Scientist: The target, possibly a single domain of nucleotide-binding oligomerization domain-containing protein 1 from Hondaea fermentalgiana, is: MMSDEDELNLLIEAIKNGETETSLYLNNIGDEGATALANALANNASLQTLSLSYNIIGDEGATALANALASNESLQTLK

The starting nanobody, numbered sequentially rather than by an antibody scheme, is: QVQLVESGGGLVQAGGSLRLSCAASRRTGKILKMAWFRQAPGKEREFVAKIRWESGSTTYGDSVKGRFTISRDNAEYLVYLQMDSLKPEDTAVYYCAALVLLSSGRGYYLNDYWGQGTQVTVSS

Here is the predicted structure of the unmutated complex.
């Protein structure tokens, strides 16, 4: 059985493994989850498309993601 | 890799019922969850209901709880939305979506897939 946390870990691992496209929806990512995702994005040079529509992301998590996206140069489409 | 086709939309009177279906085809990978969303004219698309594929566990949006029921036919890869006690406010295009676990040469990843939508119109 996959939990929200298992799904998020799969998303992060896909990014670390160099996938060019991945997505997640209807996940309670939260502040800590979003921070982990932000760290993966900041260090990533391969991901071009990421879909995160309809997730629950806290205010601090949203800030962490925005900061990571400012430094990321590979991502072309964020939904 | 996954194609979703909705059906069952139409015109119905307030207080009536309607059942939507969503068929998943070209199934490469493992469906983790499926969901219904809807978008009314001039509004953002909103969550209606979801079902986790393996467990059958369901979650509903507040505006439809108690009136709508999501279910699935595991063997046929079908998802249903039974809509009872319909109101004019339920008028929208209804979309089926799936989150799918896939594999590549690099490992596992997730992707989402969406159907084209089916129109539901509830008249007073």
């Amino acid at each position: 059985m996959m939990s929200d946390e298992d799904e998020l870990n799969l998303l992060i691992e896909a990014i670390k493994n160099g996938e060019t496209e991945t997505s997640l929806y209807l996940n309670n990512i939260g502040d800590e989850g979003a921070t982990a995702l932000a760290n993966a994005l900041a260090n990533n040079a391969s991901l071009q498309t990421l879909s995160l529509s309809y997730n629950i992301i806290g205010d601090e998590g949203a800030t962490a993601l925005a900061n990571a996206l400012a430094s990321n140069e590979s991502l072309q489409t964020l939904k | 890799q996954v194609q979703l086709v909705e059906s069952g939309g139409g015109l119905v009177q307030a207080g009536g019922s309607l059942r939507l279906s969503c068929a998943a085809s070209r199934r490469t990978g493992k469906i983790l969850k499926m969901a219904w969303f809807r978008q009314a004219p001039g509004k953002e698309r909103e969550f209606v209901a979801k079902i986790r594929w393996e467990s059958g566990s369901t979650t509903y949006g507040d505006s439809v709880k108690g009136r709508f029921t999501i279910s699935r036919d595991n063997a046929e890869y079908l998802v249903y939305l039974q809509m009872d006690s319909l109101k004019p406010e339920d008028t929208a295009v209804y979309y089926c979506a799936a989150l799918v676990l896939l594999s590549s040469g690099r490992g596992y990843y997730l992707n989402d897939y969406w159907g084209q939508g089916t129109q539901v119109t509830v008249s007073s």

Where does it sit?

Colleague: All structures and binding effects here are inferred by computation, not observed. The site includes the target's N-terminal Met1 and Met2, a helix carrying Asp4, Glu7 and Leu10, the stretch from Asn17 to Leu26, and Tyr54. The binder's CDR1 and CDR2 reach the N-terminal end, CDR3 runs along the target's strand around Ser23, and framework residues cover target Leu26 and Tyr54. We compare each design with the reference, the best so far.

Scientist: In CDR1, Leu32 rests against target Met2. What does L32D do?

Colleague: The calculation favors it, so it becomes the reference. Asp32 still touches Met2 and also meets target Glu7. That brings like charges together, and the contacts don't explain the gain.

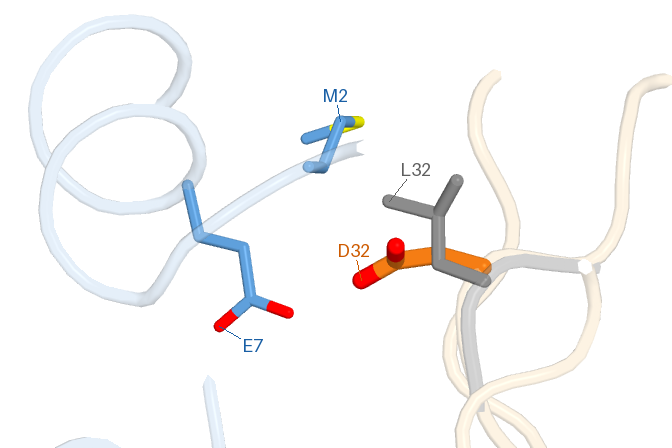
L32D beside target Met2 and Glu7, with the old side chain gray, the new one orange and target residues blue. Only one of the repeated predictions is pictured each time, with dashes for its possible hydrogen bonds; the text counts only contacts that most of the models share.

Scientist: In CDR3, Ser104 hydrogen-bonds to target Glu19 and Tyr109 packs against it. How about S104A with Y109I?

Colleague: The pair is disfavored. Ala104 hardly reaches Glu19, while Ile109 touches it and target Thr22. Losing the serine's hydroxyl or the tyrosine's broad ring could be responsible.

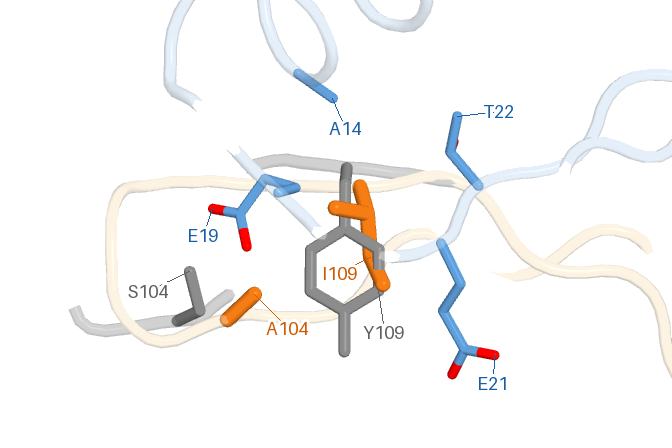
S104A and Y109I with target Glu19, Glu21 and Thr22.

Scientist: Next are G105P and N111K in CDR3. Gly105 has no lasting target contact, and Asn111 hydrogen-bonds to target Glu21 and Ser23.

Colleague: This design is favored, and both substitutions enter the reference. Pro105 also stays clear of the target, and Lys111 trades the hydrogen bonds for packing on Glu21. Proline may stiffen the loop, and lysine may suit the acidic surface, but their effects aren't separated.

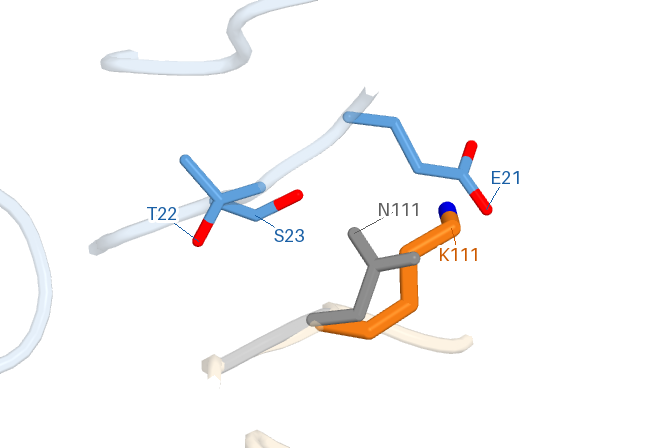
N111K with target Glu21, Thr22 and Ser23.

Scientist: What about D32K, R52N and E54K? Asp32 touches target Met2 and Glu7. In CDR2, Arg52 forms salt bridges with target Asp4 and Glu7 and hydrogen-bonds to Met2's backbone, while Glu54 lies against target Met1.

Colleague: The calculation strongly disfavors them. Lys32 keeps Met2, but Asn52 and Lys54 make no sustained contact. Losing arginine is a plausible cause, since short, neutral asparagine cannot replace its charge pairing.

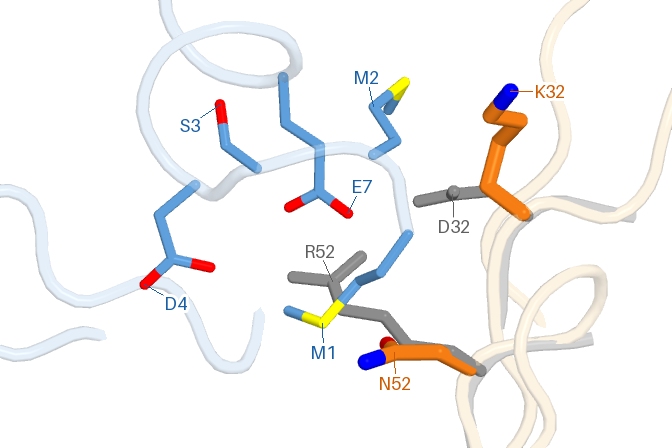
R52N and D32K near target Met2, Asp4 and Glu7.

Scientist: Consider K33L, R52K and S104N. In CDR1, Lys33 pairs with target Glu7 and hydrogen-bonds to the backbone of target Tyr25 and Leu26. Arg52 and Ser104 make the contacts we've described.

Colleague: That combination is heavily disfavored. Leu33 only grazes the lysine's partners. Lys52 keeps target Met2 and Glu7 but loses Asp4, and Asn104 still bonds to target Glu19. I suspect position 33 most, because leucine offers neither a charge nor a side-chain hydrogen-bond donor.

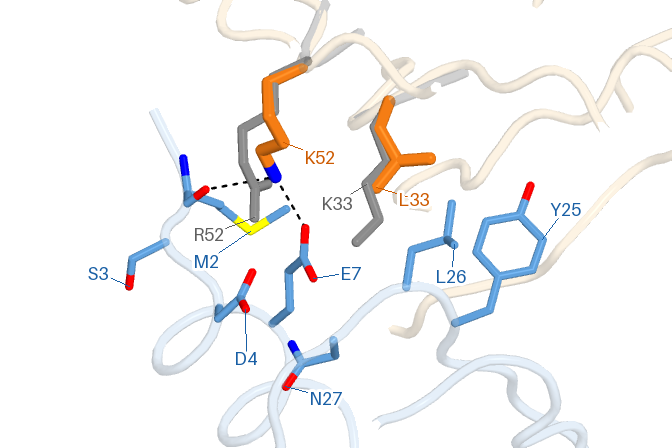
K33L and R52K with target Asp4, Glu7, Tyr25 and Leu26.

Scientist: In CDR3, Leu99 packs along target Ser23, Leu24 and Tyr25, with a backbone hydrogen bond to Tyr25. And L99Q?

Colleague: It is disfavored. Gln99 adds a hydrogen bond to Tyr25's backbone but gives up packing on Ser23 and Leu24. Leucine's nonpolar fit apparently matters more than the extra bond.

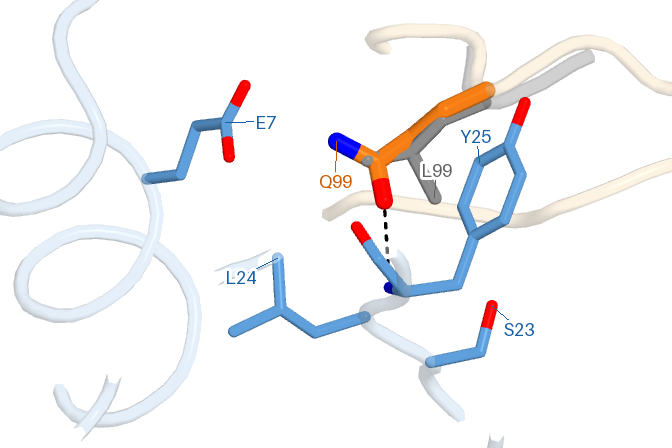
L99Q with target Ser23, Leu24 and Tyr25.

Scientist: Now take K50Y, S55G and A97F. In CDR2, Lys50 touches target Leu26 and Ser55 touches target Met1. In CDR3, Ala97 packs on target Tyr25 and bonds to it through its backbone.

Colleague: The calculation favors the set, and all three join the reference. Tyr50 lies against Leu26, Phe97 packs on Tyr25 without the backbone bond, and Gly55 lets go of Met1. Binder Asp112 gains a hydrogen bond to Tyr25, and Trp114 now touches that ring. Aromatic side chains probably cover this hydrophobic patch better, though no substitution can take sole credit.

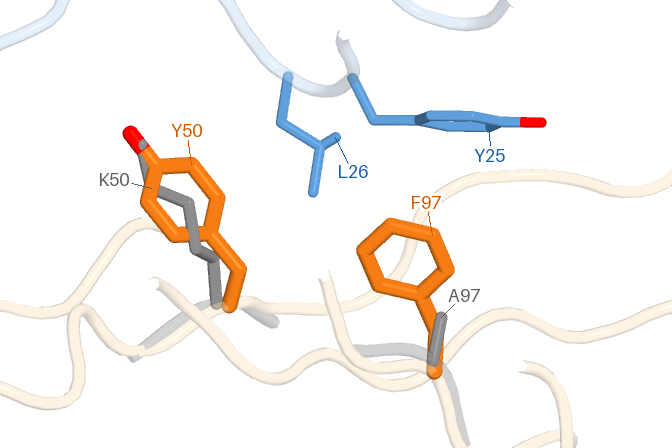
A97F and K50Y against target Tyr25 and Leu26.

Scientist: Glu54 now hydrogen-bonds to target Met1's backbone as well as touching it, and Lys111 rests on target Glu21. What follows from E54D with K111N?

Colleague: The calculation has no real preference, so the reference stays. Asp54 keeps only the packing, while Asn111 regains hydrogen bonds to target Glu21 and Ser23. Unless the effects cancel, lysine isn't essential there.

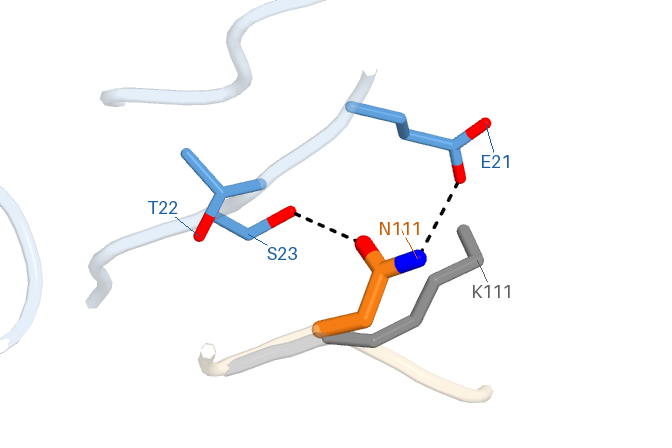
K111N with target Glu21, Thr22 and Ser23.

Scientist: Ser104 bonds to target Glu19, and Asp112, in CDR3, packs against and hydrogen-bonds to target Ser23 and Tyr25. How do S104K and D112F fare?

Colleague: They are strongly disfavored. No reliable binding arrangement emerges, so there are no new contacts to describe. Phenylalanine cannot accept the aspartate's hydrogen bonds and may crowd the strand, but Lys104 could contribute too.

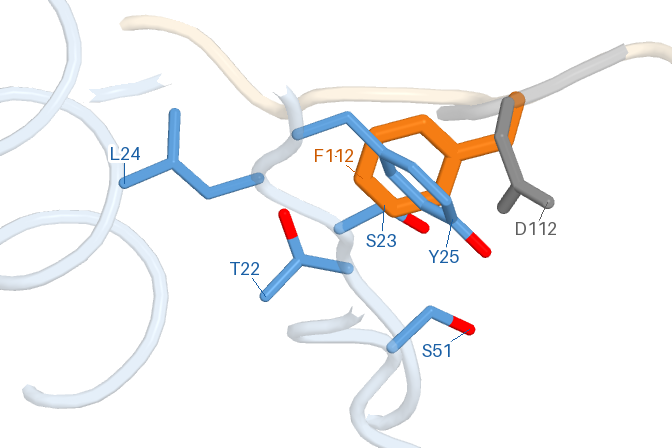
D112F, overlaid on the reference pose, near target Ser23 and Tyr25.

Scientist: And D32Y with L101N? Asp32 touches target Met2 near Glu7, and Leu101, in CDR3, packs on target Met2 and Leu10.

Colleague: The result is about level, and neither is kept. Tyr32 spreads across Met2, Glu7 and Leu10, while Asn101 scarcely meets Leu10. The ring may make up for the packing that leucine supplied.

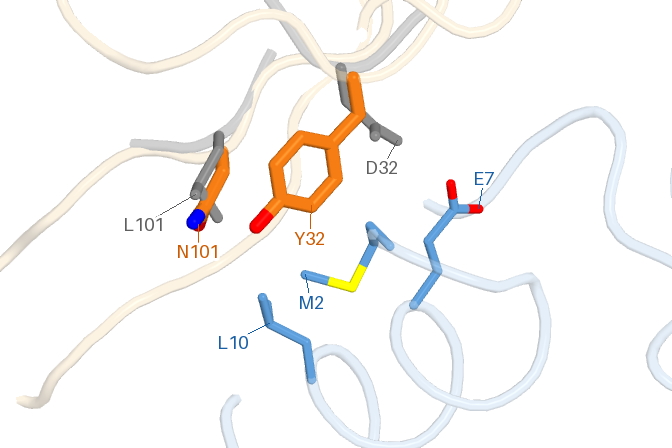
D32Y and L101N with target Met2, Glu7 and Leu10.

Scientist: In CDR3, Arg106 lies along target Asn17, Gly18 and Glu19, with a backbone hydrogen bond to Asn17 and a salt bridge to Glu19. What about R106H?

Colleague: It is neither favored nor disfavored, and arginine stays. His106 covers the same residues and hydrogen-bonds to Asn17's backbone, without the salt bridge. Covering this turn may count for more than charge.

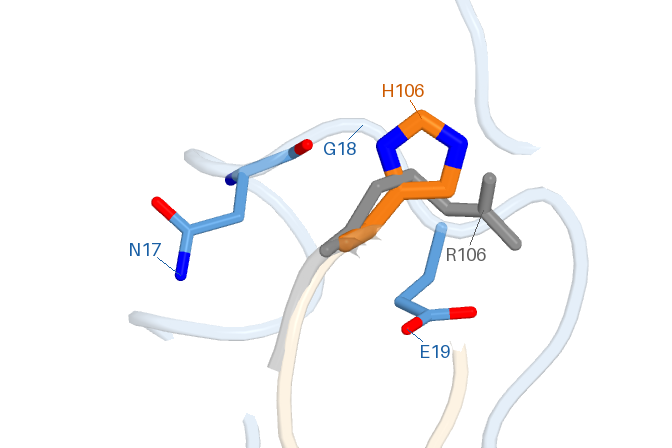
R106H with target Asn17, Gly18 and Glu19.

Scientist: Suppose D32I comes with E54S, replacing the aspartate at target Met2 and the glutamate bonded to target Met1.

Colleague: The calculation sees little difference, so the reference stands. Ile32 touches Met2 and target Glu7, and Ser54 touches Met1 without the hydrogen bond. Both positions seem tolerant.

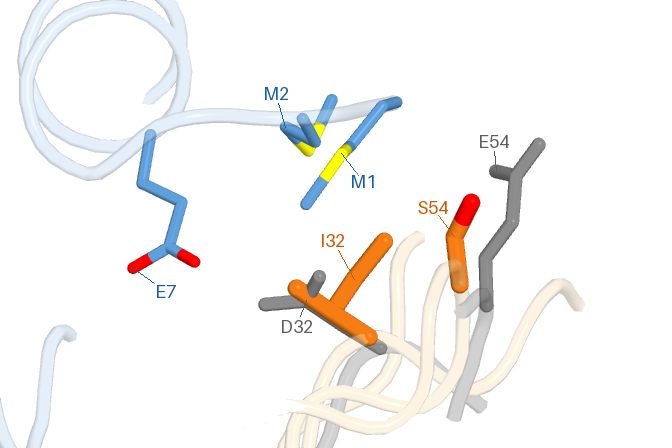
D32I and E54S with target Met1, Met2 and Glu7.

Scientist: In this reference, Leu99 packs on target Ser23 and Tyr109 on target Glu19. What happens with L99F and Y109L?

Colleague: They are disfavored, even though Phe99 extends to target Leu24 and Tyr25 and Leu109 retains Glu19. The contacts give no clear reason. Both designs that replace Tyr109 with an aliphatic residue fall behind, but each carries another substitution.

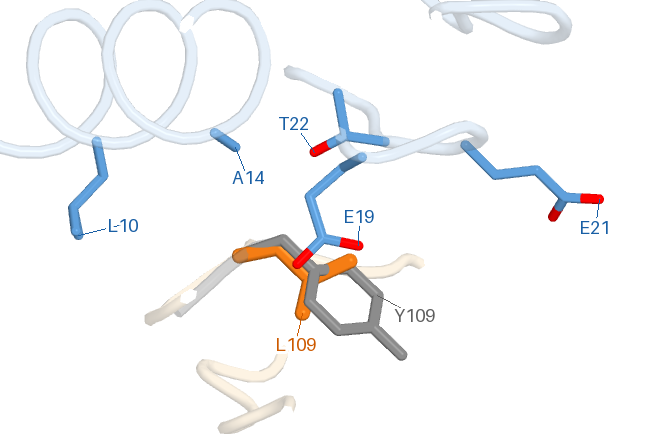
Y109L with target Glu19, Glu21 and Thr22.

Scientist: Next, R106H is paired with D112W. That changes the arginine on target Asn17 to Glu19 and the aspartate bonded to target Ser23 and Tyr25.

Colleague: The calculation disfavors this by a wide margin and finds no convincing pose. Since R106H alone is neutral, the bulky tryptophan is the likely cause.

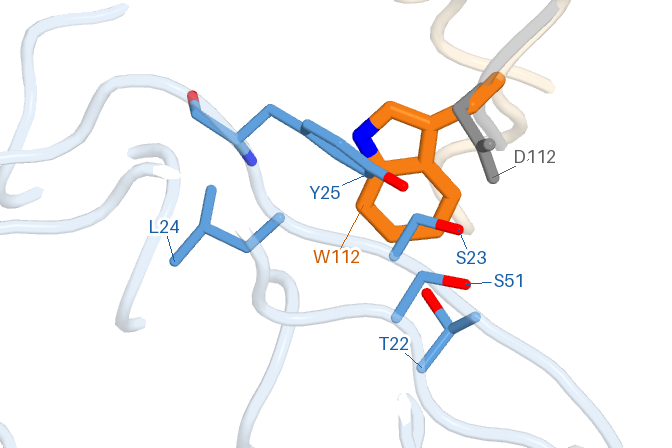
D112W, overlaid on the reference pose, beside target Ser23, Leu24 and Tyr25.

Scientist: What does D32T do alone, given that Asp32 touches target Met2 and sits near the like charge of target Glu7?

Colleague: Essentially nothing changes in the outcome, and Asp32 stays. Thr32 keeps Met2 and hydrogen-bonds to Glu7, while binder Arg52 loses its salt bridge to Glu7 and Lys33 gains one to target Asp4. The polar contacts seem to rearrange without net benefit.

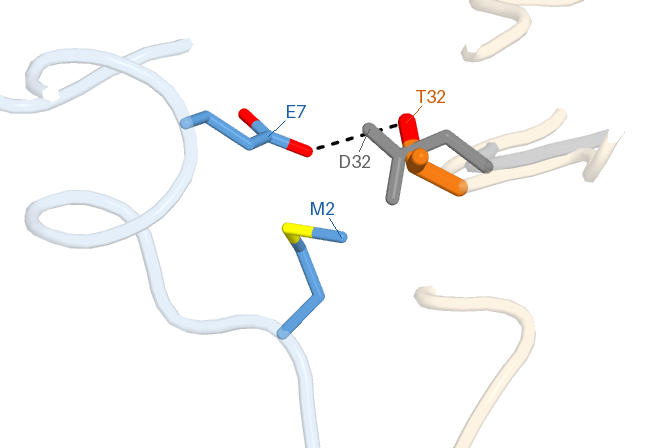
D32T with target Met2 and Glu7.

Scientist: How about L101F with R106N? Leu101 touches target Met2 and Leu10, and Arg106 spans target Asn17 to Glu19.

Colleague: This one is disfavored by the calculation. Phe101 keeps only Leu10, and Asn106 only Glu19. Asparagine may be too small to cover the turn as arginine and histidine do, although the phenylalanine could share the blame.

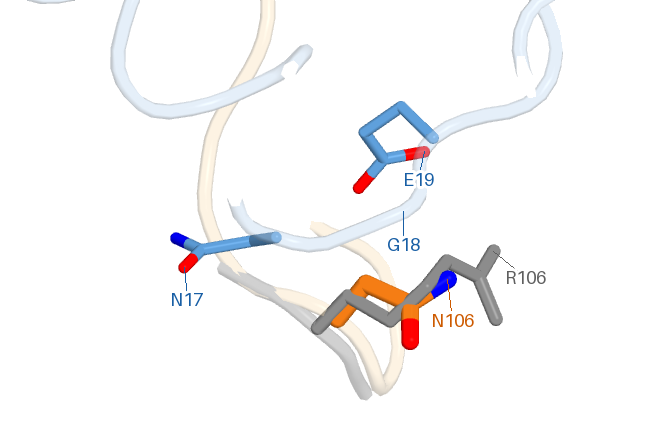
R106N with target Asn17, Gly18 and Glu19.

Scientist: And D112W by itself, replacing the aspartate that bonds to target Ser23 and Tyr25?

Colleague: It is strongly disfavored, with no dependable pose. This substitution is therefore enough to disrupt the modelled complex. The spot probably needs a small hydrogen-bond acceptor, which neither tryptophan nor phenylalanine provides.

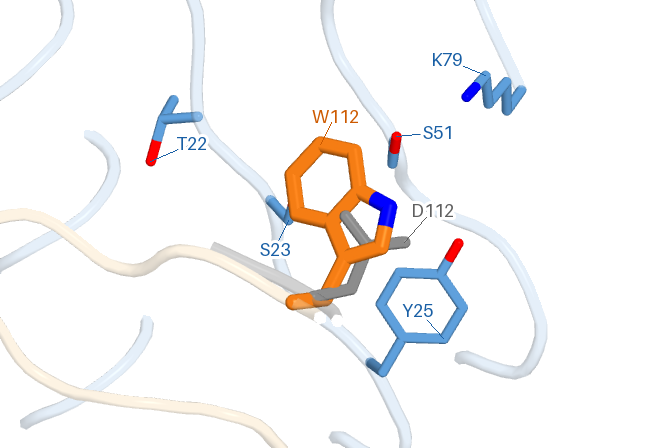
D112W, overlaid on the reference pose, near target Ser23, Tyr25 and Ser51.

Scientist: Take L99D, L101N and R106L together. The old residues pack on target Ser23, on target Met2 and Leu10, and on target Asn17 to Glu19, respectively.

Colleague: The calculation heavily disfavors them. Asp99 and Asn101 make only glancing contact, while Leu106 still covers the turn without the salt bridge. A charge replacing leucine at 99 is a likely cost, as glutamine there is also disfavored. Asn101 may hurt too, with no Tyr32 to compensate.

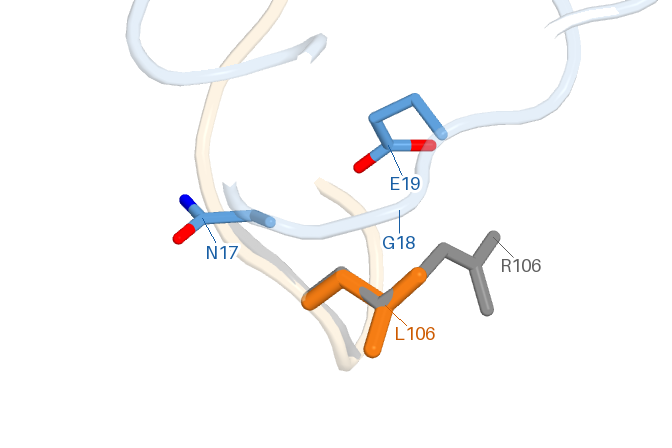
R106L with target Asn17, Gly18 and Glu19.

Scientist: Ala35, by CDR1, only brushes target Leu26, and Tyr108, in CDR3, only brushes target Leu10 and Ala14. What about A35Q with Y108L?

Colleague: They are strongly disfavored. The new residues also make little contact, but binder Lys33 and Phe37 lose their packing on Leu26. Glutamine may crowd those neighbors, or Tyr108 may support the loop's shape. The direct contacts don't explain so large a drop.

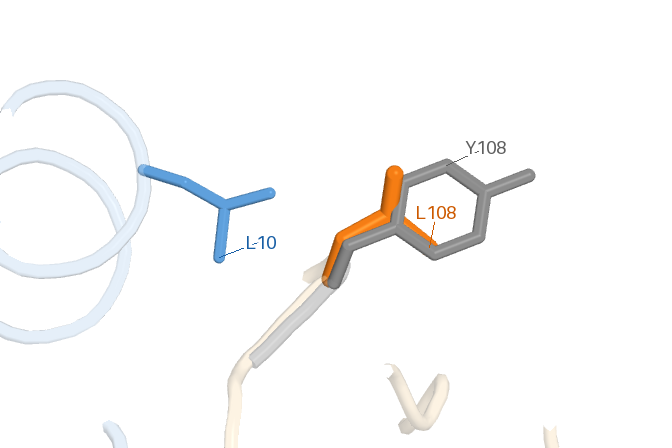
Y108L near target Leu10.

Scientist: Which design comes out best overall?

Colleague: The one carrying L32D, K50Y, S55G, A97F, G105P and N111K. The calculation favors it strongly over the start and predicts its interface with confidence.

Its sequence is: QVQLVESGGGLVQAGGSLRLSCAASRRTGKIDKMAWFRQAPGKEREFVAYIRWEGGSTTYGDSVKGRFTISRDNAEYLVYLQMDSLKPEDTAVYYCFALVLLSSPRGYYLKDYWGQGTQVTVSS

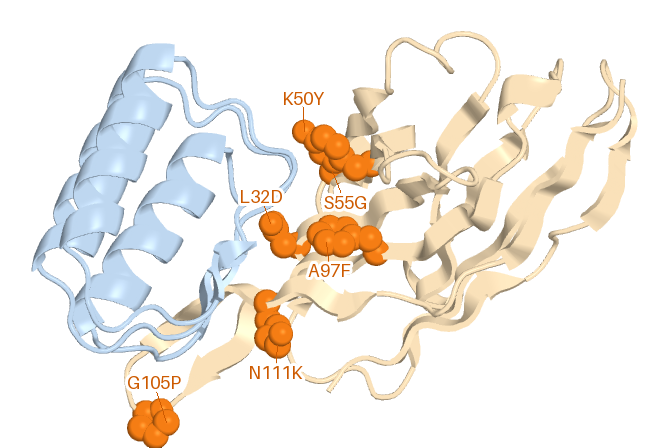
The final complex, with the target pale blue, the binder pale orange and side chains that differ from the start as orange spheres.

Scientist: So what does this target want from a binder?

Colleague: The predictions favor nonpolar and aromatic cover over target Tyr25 and Leu26, supplied by binder Tyr50 and Phe97 alongside framework Phe37, Phe47 and Trp114. Along the target's strand, they favor Leu99 and a small polar Asp112 bonded to target Ser23 and Tyr25. Those two positions have the clearest evidence, from single substitutions.

Evidence from combined substitutions supports positive Lys33 and Arg52 facing target Asp4 and Glu7, and Ser104 and Tyr109 at target Glu19. Position 106 appears to need enough size to cover the target's Asn17 to Glu19 turn, with arginine or histidine both serving. Binder positions 32, 54 and 111 allow some variety, though aspartate is favored over the original leucine at 32.

The predictions argue against aromatic bulk at 112, polar or charged replacements at 99, and stripping the positive charges from 33 and 52. They also counsel care with binder Ala35 and Tyr108, since changing residues that hardly touch the target can still sharply weaken predicted binding.